Nanobody substitutions against riboflavin synthase

The target was riboflavin synthase from the PVC group, possibly a single domain of it: MFTGIVEETGEIISFAEGAESWRLVIRAERVLSDLGIGDSLACNGCCLTVVEIQGNQLSFDLLDETVRLTSLAGLQPGDLINLERSLAANGRFGGHVVSGHVDATGEILVFEERGKNHYLKIRTPAEFRQYLIYKGSIAIDGMSLTVAEVHDDSLAVWLIPHTLEITNLRNRRAGEIVNLEFDLLAKYVERMLAAKEQ

The starting nanobody, numbered sequentially along its chain: QVQLQESGGGLVQAGGSLRLSCAGSGRFSDIFSVAWFRQAPGKEREFVSSIELIDDDAVYRDSVKGRFTIARDNAANAVYLQMNSLKPEDTAVYYCAARKGNRRYDYWGQGTQVTVSS

A model of the two together, with the target as the first chain:
Amino acid sequence: MFTGIVEETGEIISFAEGAESWRLVIRAERVLSDLGIGDSLACNGCCLTVVEIQGNQLSFDLLDETVRLTSLAGLQPGDLINLERSLAANGRFGGHVVSGHVDATGEILVFEERGKNHYLKIRTPAEFRQYLIYKGSIAIDGMSLTVAEVHDDSLAVWLIPHTLEITNLRNRRAGEIVNLEFDLLAKYVERMLAAKEQ
Amino acid sequence: QVQLQESGGGLVQAGGSLRLSCAGSGRFSDIFSVAWFRQAPGKEREFVSSIELIDDDAVYRDSVKGRFTIARDNAANAVYLQMNSLKPEDTAVYYCAARKGNRRYDYWGQGTQVTVSS
């Protein structure tokens, strides 16, 4: 369980396919302070289990399906990755409920400075458009963000400069792929409406 | 490996049309998406349009929506960008790019110049 408040960016050290799984190795700093083997870490919004800690490096084993269905497929050494530890029972809840289970990927269509803020527009897969609510929440690469625009083929959000400074967005461009997790509340409402129709 | 070659650029007057073609070779059957990007002098490269090859789902930058159409050539290894109602601000080098699955656009053409005169 996560909140979509990114704590830091890590750096990809290596990402390689092994015999039965992919091995991801990242460098981190802040999240290491209370993280152990077997703990969950959201990596660009994808919940991964720590399998090894060596100095300032964390290792994860990923299923082929996880790699294929998320933007993790595109990771290369030197890339930035958004990191968030799982919510402690007495922790602050600063964003929204983020499961760490990526629903889909989106393509960045527009990412540009407009005034003092940045505008980010992302392609939305057709089957997930019903989960987008104006001024509702979405997790984009593990960032809890407010939906500013809903379109037939996309969504848009506004970003303050601080968000760019502390997240992987400082190195993102149009054409790049991000992970999307739609708000759990929207999914429950759809399920309830579908049940009423039976 | 995938190799991409753009063609169809040139000089055209405002209001005119051009068709760009992106021909792919190599393991093009593994490609999930093809996109067009453009870069004007002194500006960052920007997204123009993309098409997913499994279902031909296409997306466009707002400034070109309704004027540009991206489509797959039925000959299988080509994608084209039909550019209508061209404006001077469309002047740029246009690049074709391709990606496998959720990976980055790792395959890029050399670019083709489009110049729109007023």

All structures and effects here were computed, and none was measured experimentally.

The first mutant had glycine in place of Arg104 and glutamate in place of Tyr105, both in CDR3, and was predicted to bind far worse. Arg104 had formed a salt bridge with target Asp79, while Tyr105 had hydrogen-bonded to target Glu107 and rested against target Gly175. No reliable pose emerged. Glycine cannot keep the bridge, and glutamate may have repelled Glu107.

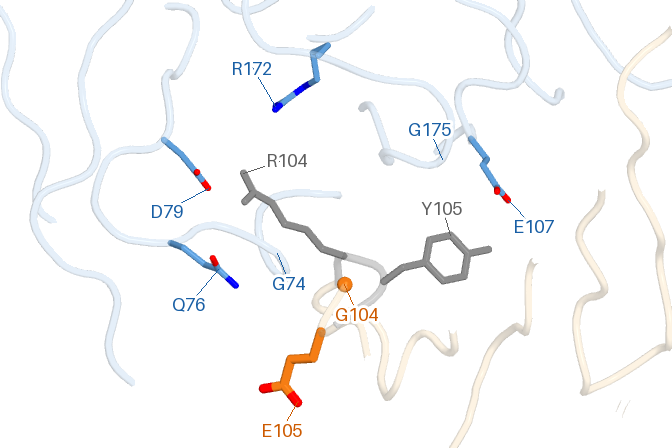
Gly104 and Glu105 overlaid on the earlier pose near target Asp79, Glu107 and Gly175, with old side chains gray, new ones orange and target residues blue. The close-ups each come from a single predicted structure, whose polar contacts are dashed; the description keeps to bonds found in a majority of the models.

With leucine in place of Glu52 in CDR2 and tyrosine in place of Arg103 in CDR3, predicted binding was far weaker. Glu52 had paired with target Arg123, and Arg103 had lain against Ala73 in a target helix. A rigid ring may have fitted poorly there, but without a dependable pose neither substitution could be singled out.

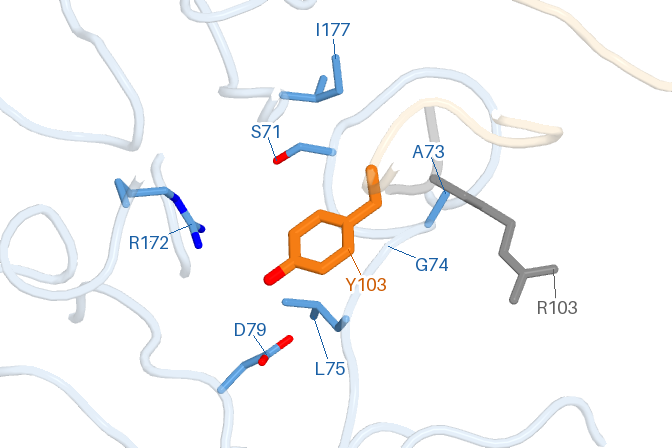
Tyr103 overlaid near target Ala73 and Gly74.

Phenylalanine in place of Arg99 in CDR3, with asparagine in place of Arg104, was predicted to destabilize the complex greatly. The arginines had bridged to target Glu107 and Asp79, respectively. Neutral side chains cannot balance those acids, which may explain why no convincing pose formed.

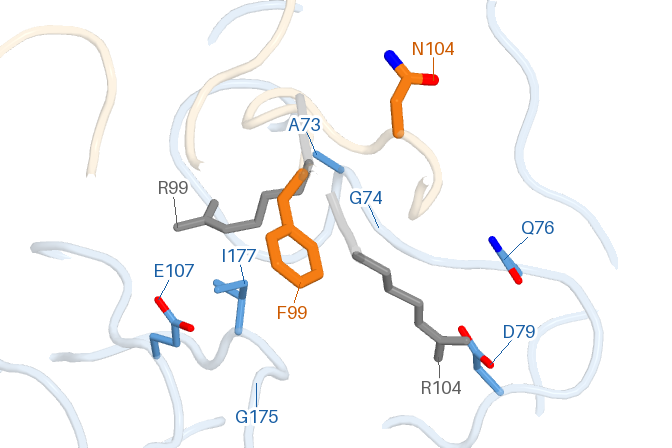
Phe99 and Asn104 overlaid near target Glu107 and Asp79.

A mutant with only valine in place of Ala35, in CDR1, was predicted to bind far worse. Ala35 had made no consistent contact with the target, so the contacts did not explain why the pose became uncertain.

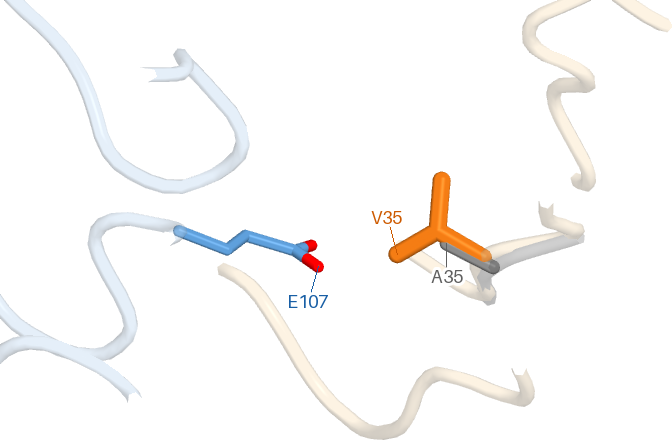
Val35 overlaid near target Glu107.

Valine in place of Arg104 and asparagine in place of Tyr105 gave far weaker predicted binding. The model could not place this mutant reliably. Valine offers no charge for target Asp79, and small, polar asparagine probably covered target Gly175 poorly.

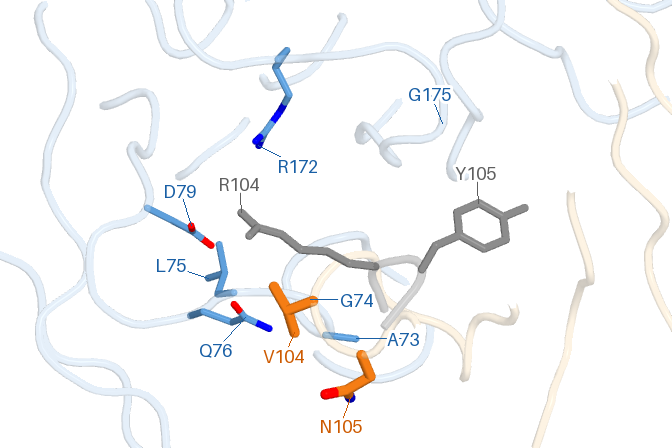
Val104 and Asn105 overlaid near target Asp79 and Gly175.

Next came tyrosine in place of Asp57 in CDR2 and histidine in place of Arg104, a pair predicted to bind far worse. Asp57 had held target Arg123 through a salt bridge and a backbone hydrogen bond. Tyrosine is uncharged, and histidine is shorter than arginine and usually neutral, so the links to target Arg123 and Asp79 may both have suffered. The pose was unresolved.

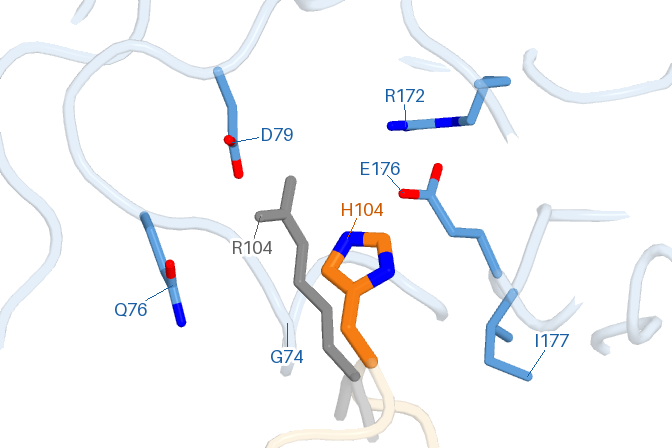
His104 overlaid near target Asp79 and Arg172.

Glutamine in place of Ser50 and threonine in place of Asp57, both in CDR2, were predicted to destabilize the complex severely. Ser50 had hydrogen-bonded to Glu107 and Arg123 on the target's strands. No trustworthy pose remained. Glutamine may have been too long for that spot, and threonine lacks the charge to pair with Arg123.

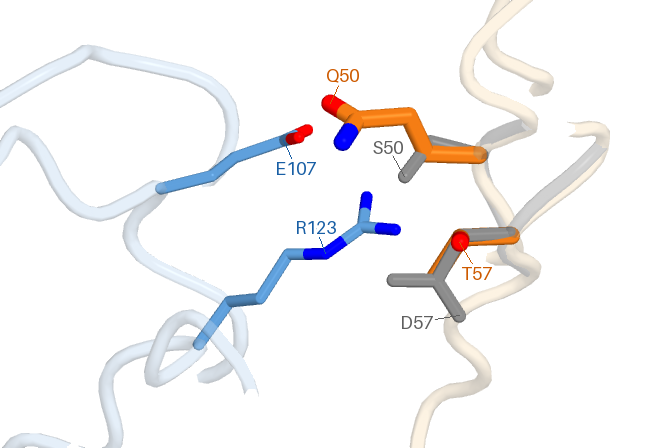
Gln50 and Thr57 overlaid near target Glu107 and Arg123.

Predicted binding was far weaker with aspartate in place of Asn102 in CDR3 and glycine in place of Arg104. Asn102 had hydrogen-bonded to target Thr105 and the backbone of target Arg68 and Thr70. Aspartate has a similar shape but cannot donate side-chain hydrogen bonds. That, or losing the bridge to target Asp79, could explain the lack of a settled pose.

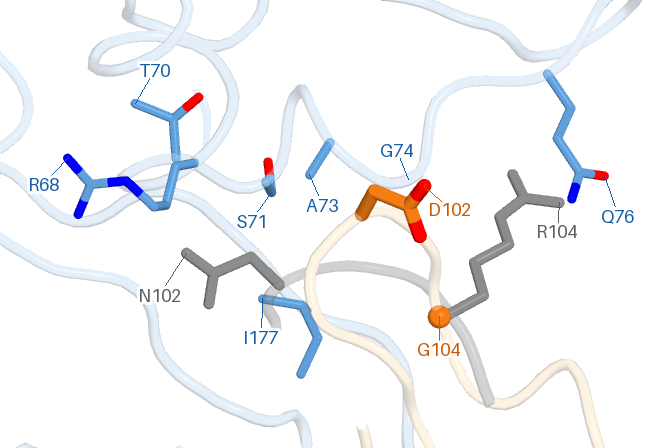
Asp102 and Gly104 overlaid near target Arg68, Thr70 and Gly74.

The mutant with phenylalanine in place of Tyr105 was predicted to bind far worse. It lacked only the hydroxyl suited to bonding with target Glu107, yet had no credible pose. Perhaps a bulky ring was tolerated here only when it could make that bond.

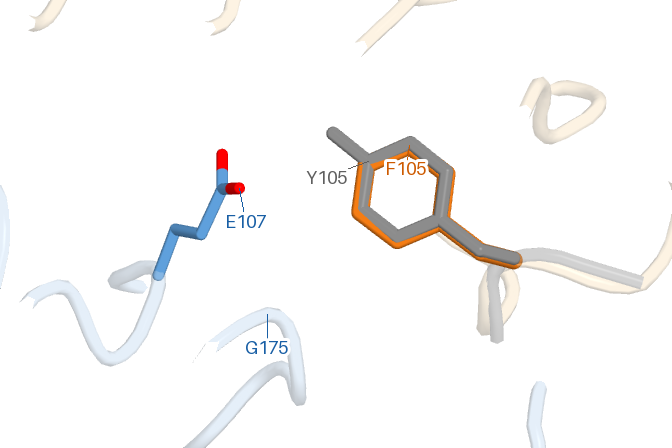
Phe105 overlaid near target Glu107 and Gly175.

Leucine in place of Glu52, together with leucine in place of Tyr105, was predicted to bind far better, and this mutant replaced the starting design as the running best. Leu52 gave up the salt bridge but still lay against target Arg123, whose long stem can support nonpolar packing. Leu105 kept contact with target Gly175 without the hydrogen bond to target Glu107, so that bond was dispensable here. Binder Phe37 reached target Ala174, and binder Ser50 gained a backbone hydrogen bond with Arg123, while binder Asn102 lost its bond to the backbone of target Thr70. The leucines may have let the surfaces fit more closely, though neither was tested alone.

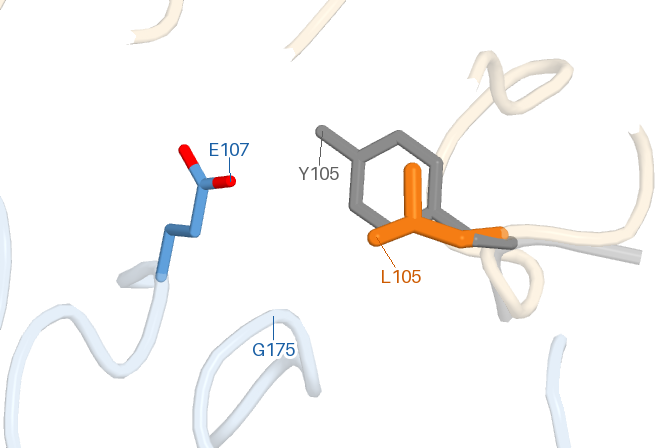
Leu105 near target Glu107 and Gly175.

On that background, valine in place of Leu52 and serine in place of Arg103 weakened predicted binding. Val52 only grazed target Arg123, Ser103 just brushed target Ala73, Gly74 and Ile177, and binder Ser50 lost its backbone bond with Arg123. Both new side chains were probably too short to pack well.

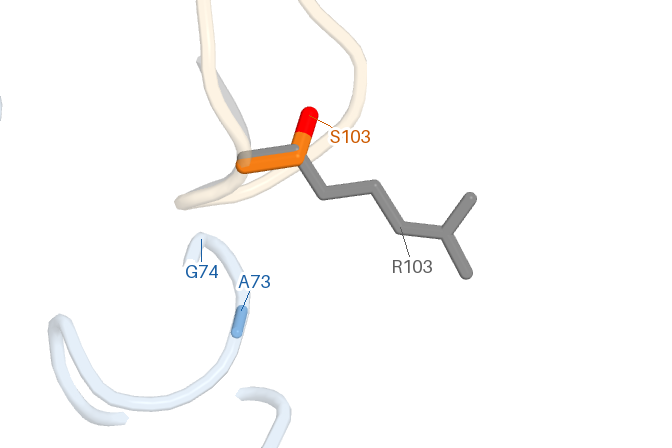
Ser103 near target Ala73 and Gly74.

Glycine in place of Ser50 and isoleucine in place of Leu105 were predicted to destabilize the complex greatly. The nanobody adopted a different pose, with Gly50 faintly touching target Gln130 and Ile105 skimming target Glu127. Losing the serine's bonds to target Glu107 and Arg123, or changing the shape that had covered target Gly175, may have dislodged it.

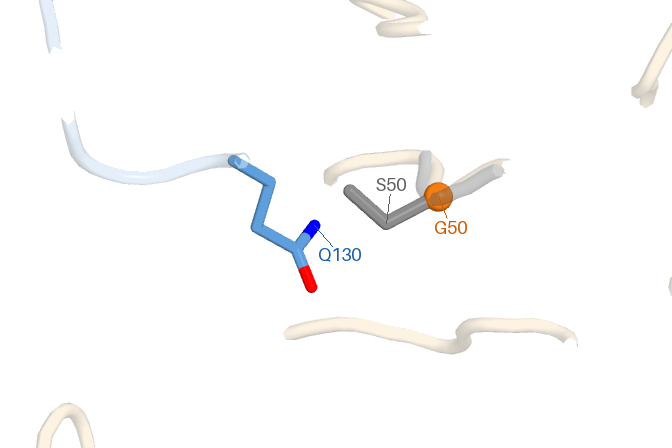
Gly50 near target Gln130, with the old binder overlaid on the new pose.

With valine in place of Ser50 and tyrosine in place of Val59, both in CDR2, the nanobody was predicted to bind far worse. Val59 had nestled against target Leu109, Arg123 and Asp153. Tyrosine may have crowded that space, and valine cannot reproduce the serine's side-chain hydrogen bonds. No clear pose was found.

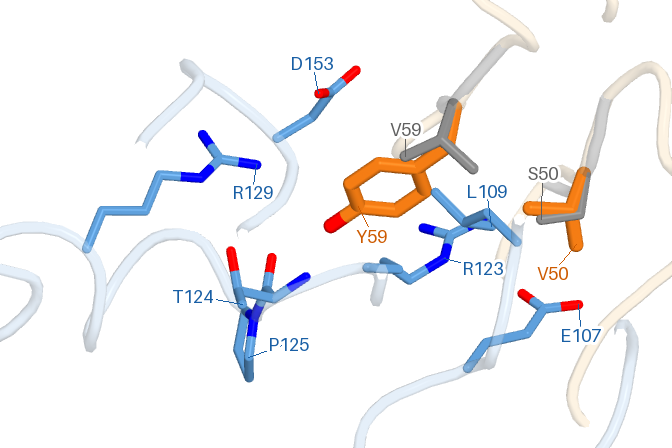
Val50 and Tyr59 overlaid near target Glu107, Leu109, Arg123 and Asp153.

Phenylalanine in place of Asn102 and proline in place of Arg103 made predicted binding far weaker. The ring cannot replace the asparagine's bonds to target Arg68 and Thr105, and proline may have bent CDR3 away from target Ala73. Both ideas remained tentative, since the pose was uncertain.

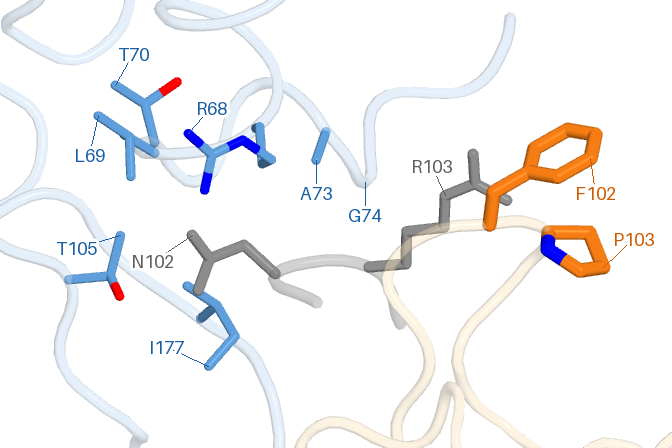
Phe102 and Pro103 overlaid near target Arg68, Ala73 and Thr105.

Aspartate in place of Ile31, in CDR1, was predicted to stabilize the complex, and the mutant became the running best. Neither side chain contacted the target consistently, although binder Arg104 now lay against target Gly74. The effect may have been indirect, as the contacts offered no clear explanation.

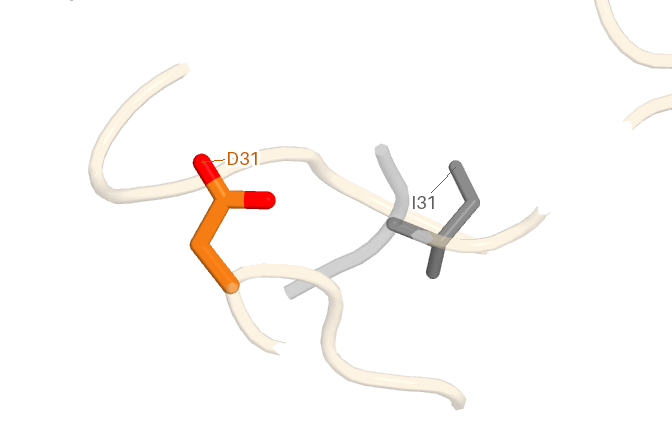
Asp31, with the old binder overlaid on the new pose and no target residue close enough to draw.

Predicted binding was stronger with valine in place of Ala35 and isoleucine in place of Leu52, and both substitutions joined the running best. Val35, like the alanine, only brushed target Glu107, and Ile52 packed against target Arg123 as leucine had. These similar contacts did not explain the gain. Val35 alone had been strongly unfavorable in the starting design, so its effect apparently depended on the other substitutions.

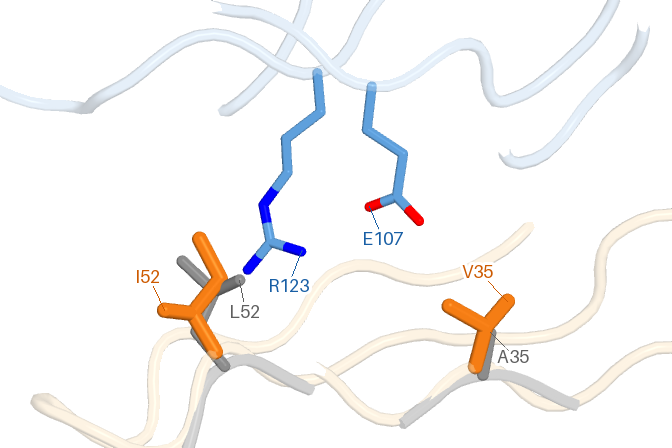
Val35 and Ile52 near target Glu107 and Arg123.

A mutant with glutamine in place of Arg99 and lysine in place of Leu105 was predicted to bind far worse. Arg99 had bridged to target Glu107, bonded to the backbone of target Gly175 and lain along target Ile177. No reliable pose survived. Glutamine lacks arginine's charge and reach, and lysine may have been too polar for the patch that leucine covered.

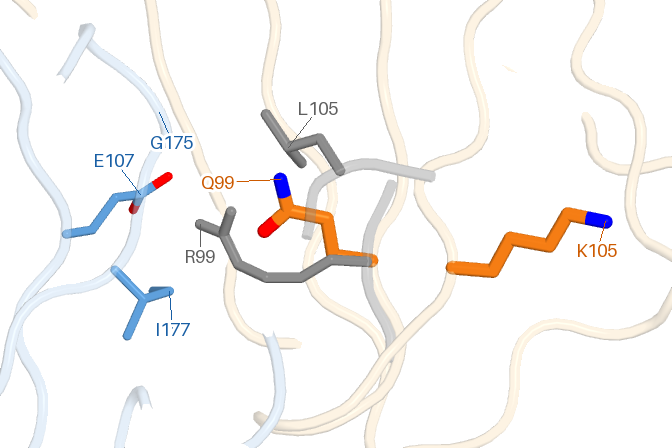
Gln99 and Lys105 overlaid near target Glu107, Gly175 and Ile177.

Tryptophan in place of Ser50 and alanine in place of Arg99 were predicted to destabilize the complex severely. Both original side chains had engaged target Glu107, and the mutant had no dependable pose. Alanine cannot form a salt bridge, and tryptophan was probably too large for the serine's space.

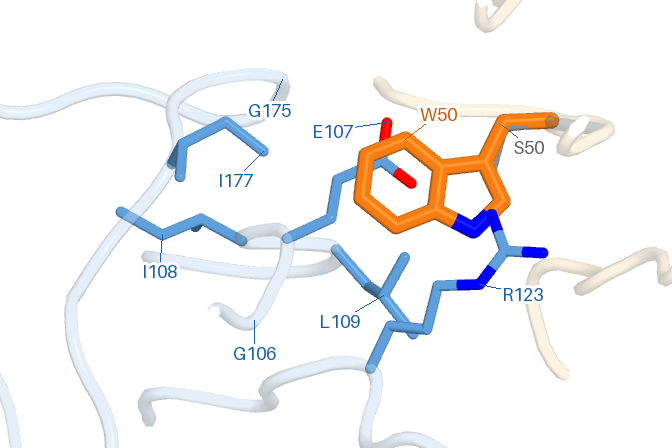
Trp50 overlaid near target Glu107, Leu109 and Arg123.

The best design overall carried Asp31, Val35, Ile52 and Leu105. It had a confidently modelled interface and was predicted to bind far better than the start.

Its sequence: QVQLQESGGGLVQAGGSLRLSCAGSGRFSDDFSVVWFRQAPGKEREFVSSIILIDDDAVYRDSVKGRFTIARDNAANAVYLQMNSLKPEDTAVYYCAARKGNRRLDYWGQGTQVTVSS

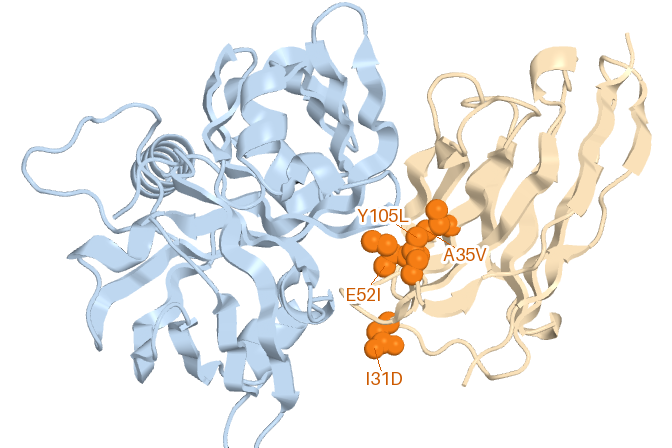
The final complex, with the target pale blue, the binder pale orange and side chains that differ from the start as orange spheres.

For this target, the predictions favor charged and polar anchors with moderately sized nonpolar side chains beside them. On the binder, that means arginine at 99 and 104 for target Glu107 and Asp79, aspartate at 57 for target Arg123, a small hydroxyl at 50 for Glu107 and Arg123, and an amide at 102 for target Arg68 and Thr105. These anchors were only replaced in double mutants, so their individual importance is inferred. Framework Asp62 and Lys65, never varied, add salt bridges to target Lys121 and Asp153.

For packing, the predictions favor isoleucine or leucine at binder position 52 against target Arg123, leucine at 105 over target Gly175, compact valine at 59, and the long arginine at 103 against target Ala73. They also favor Asp31, and Val35 only in the later background. They argue against removing the anchoring charges, shortening the side chains at 52 and 103 together, adding bulky rings at 50, 59, 102 or 103, and placing phenylalanine or a charge at 105.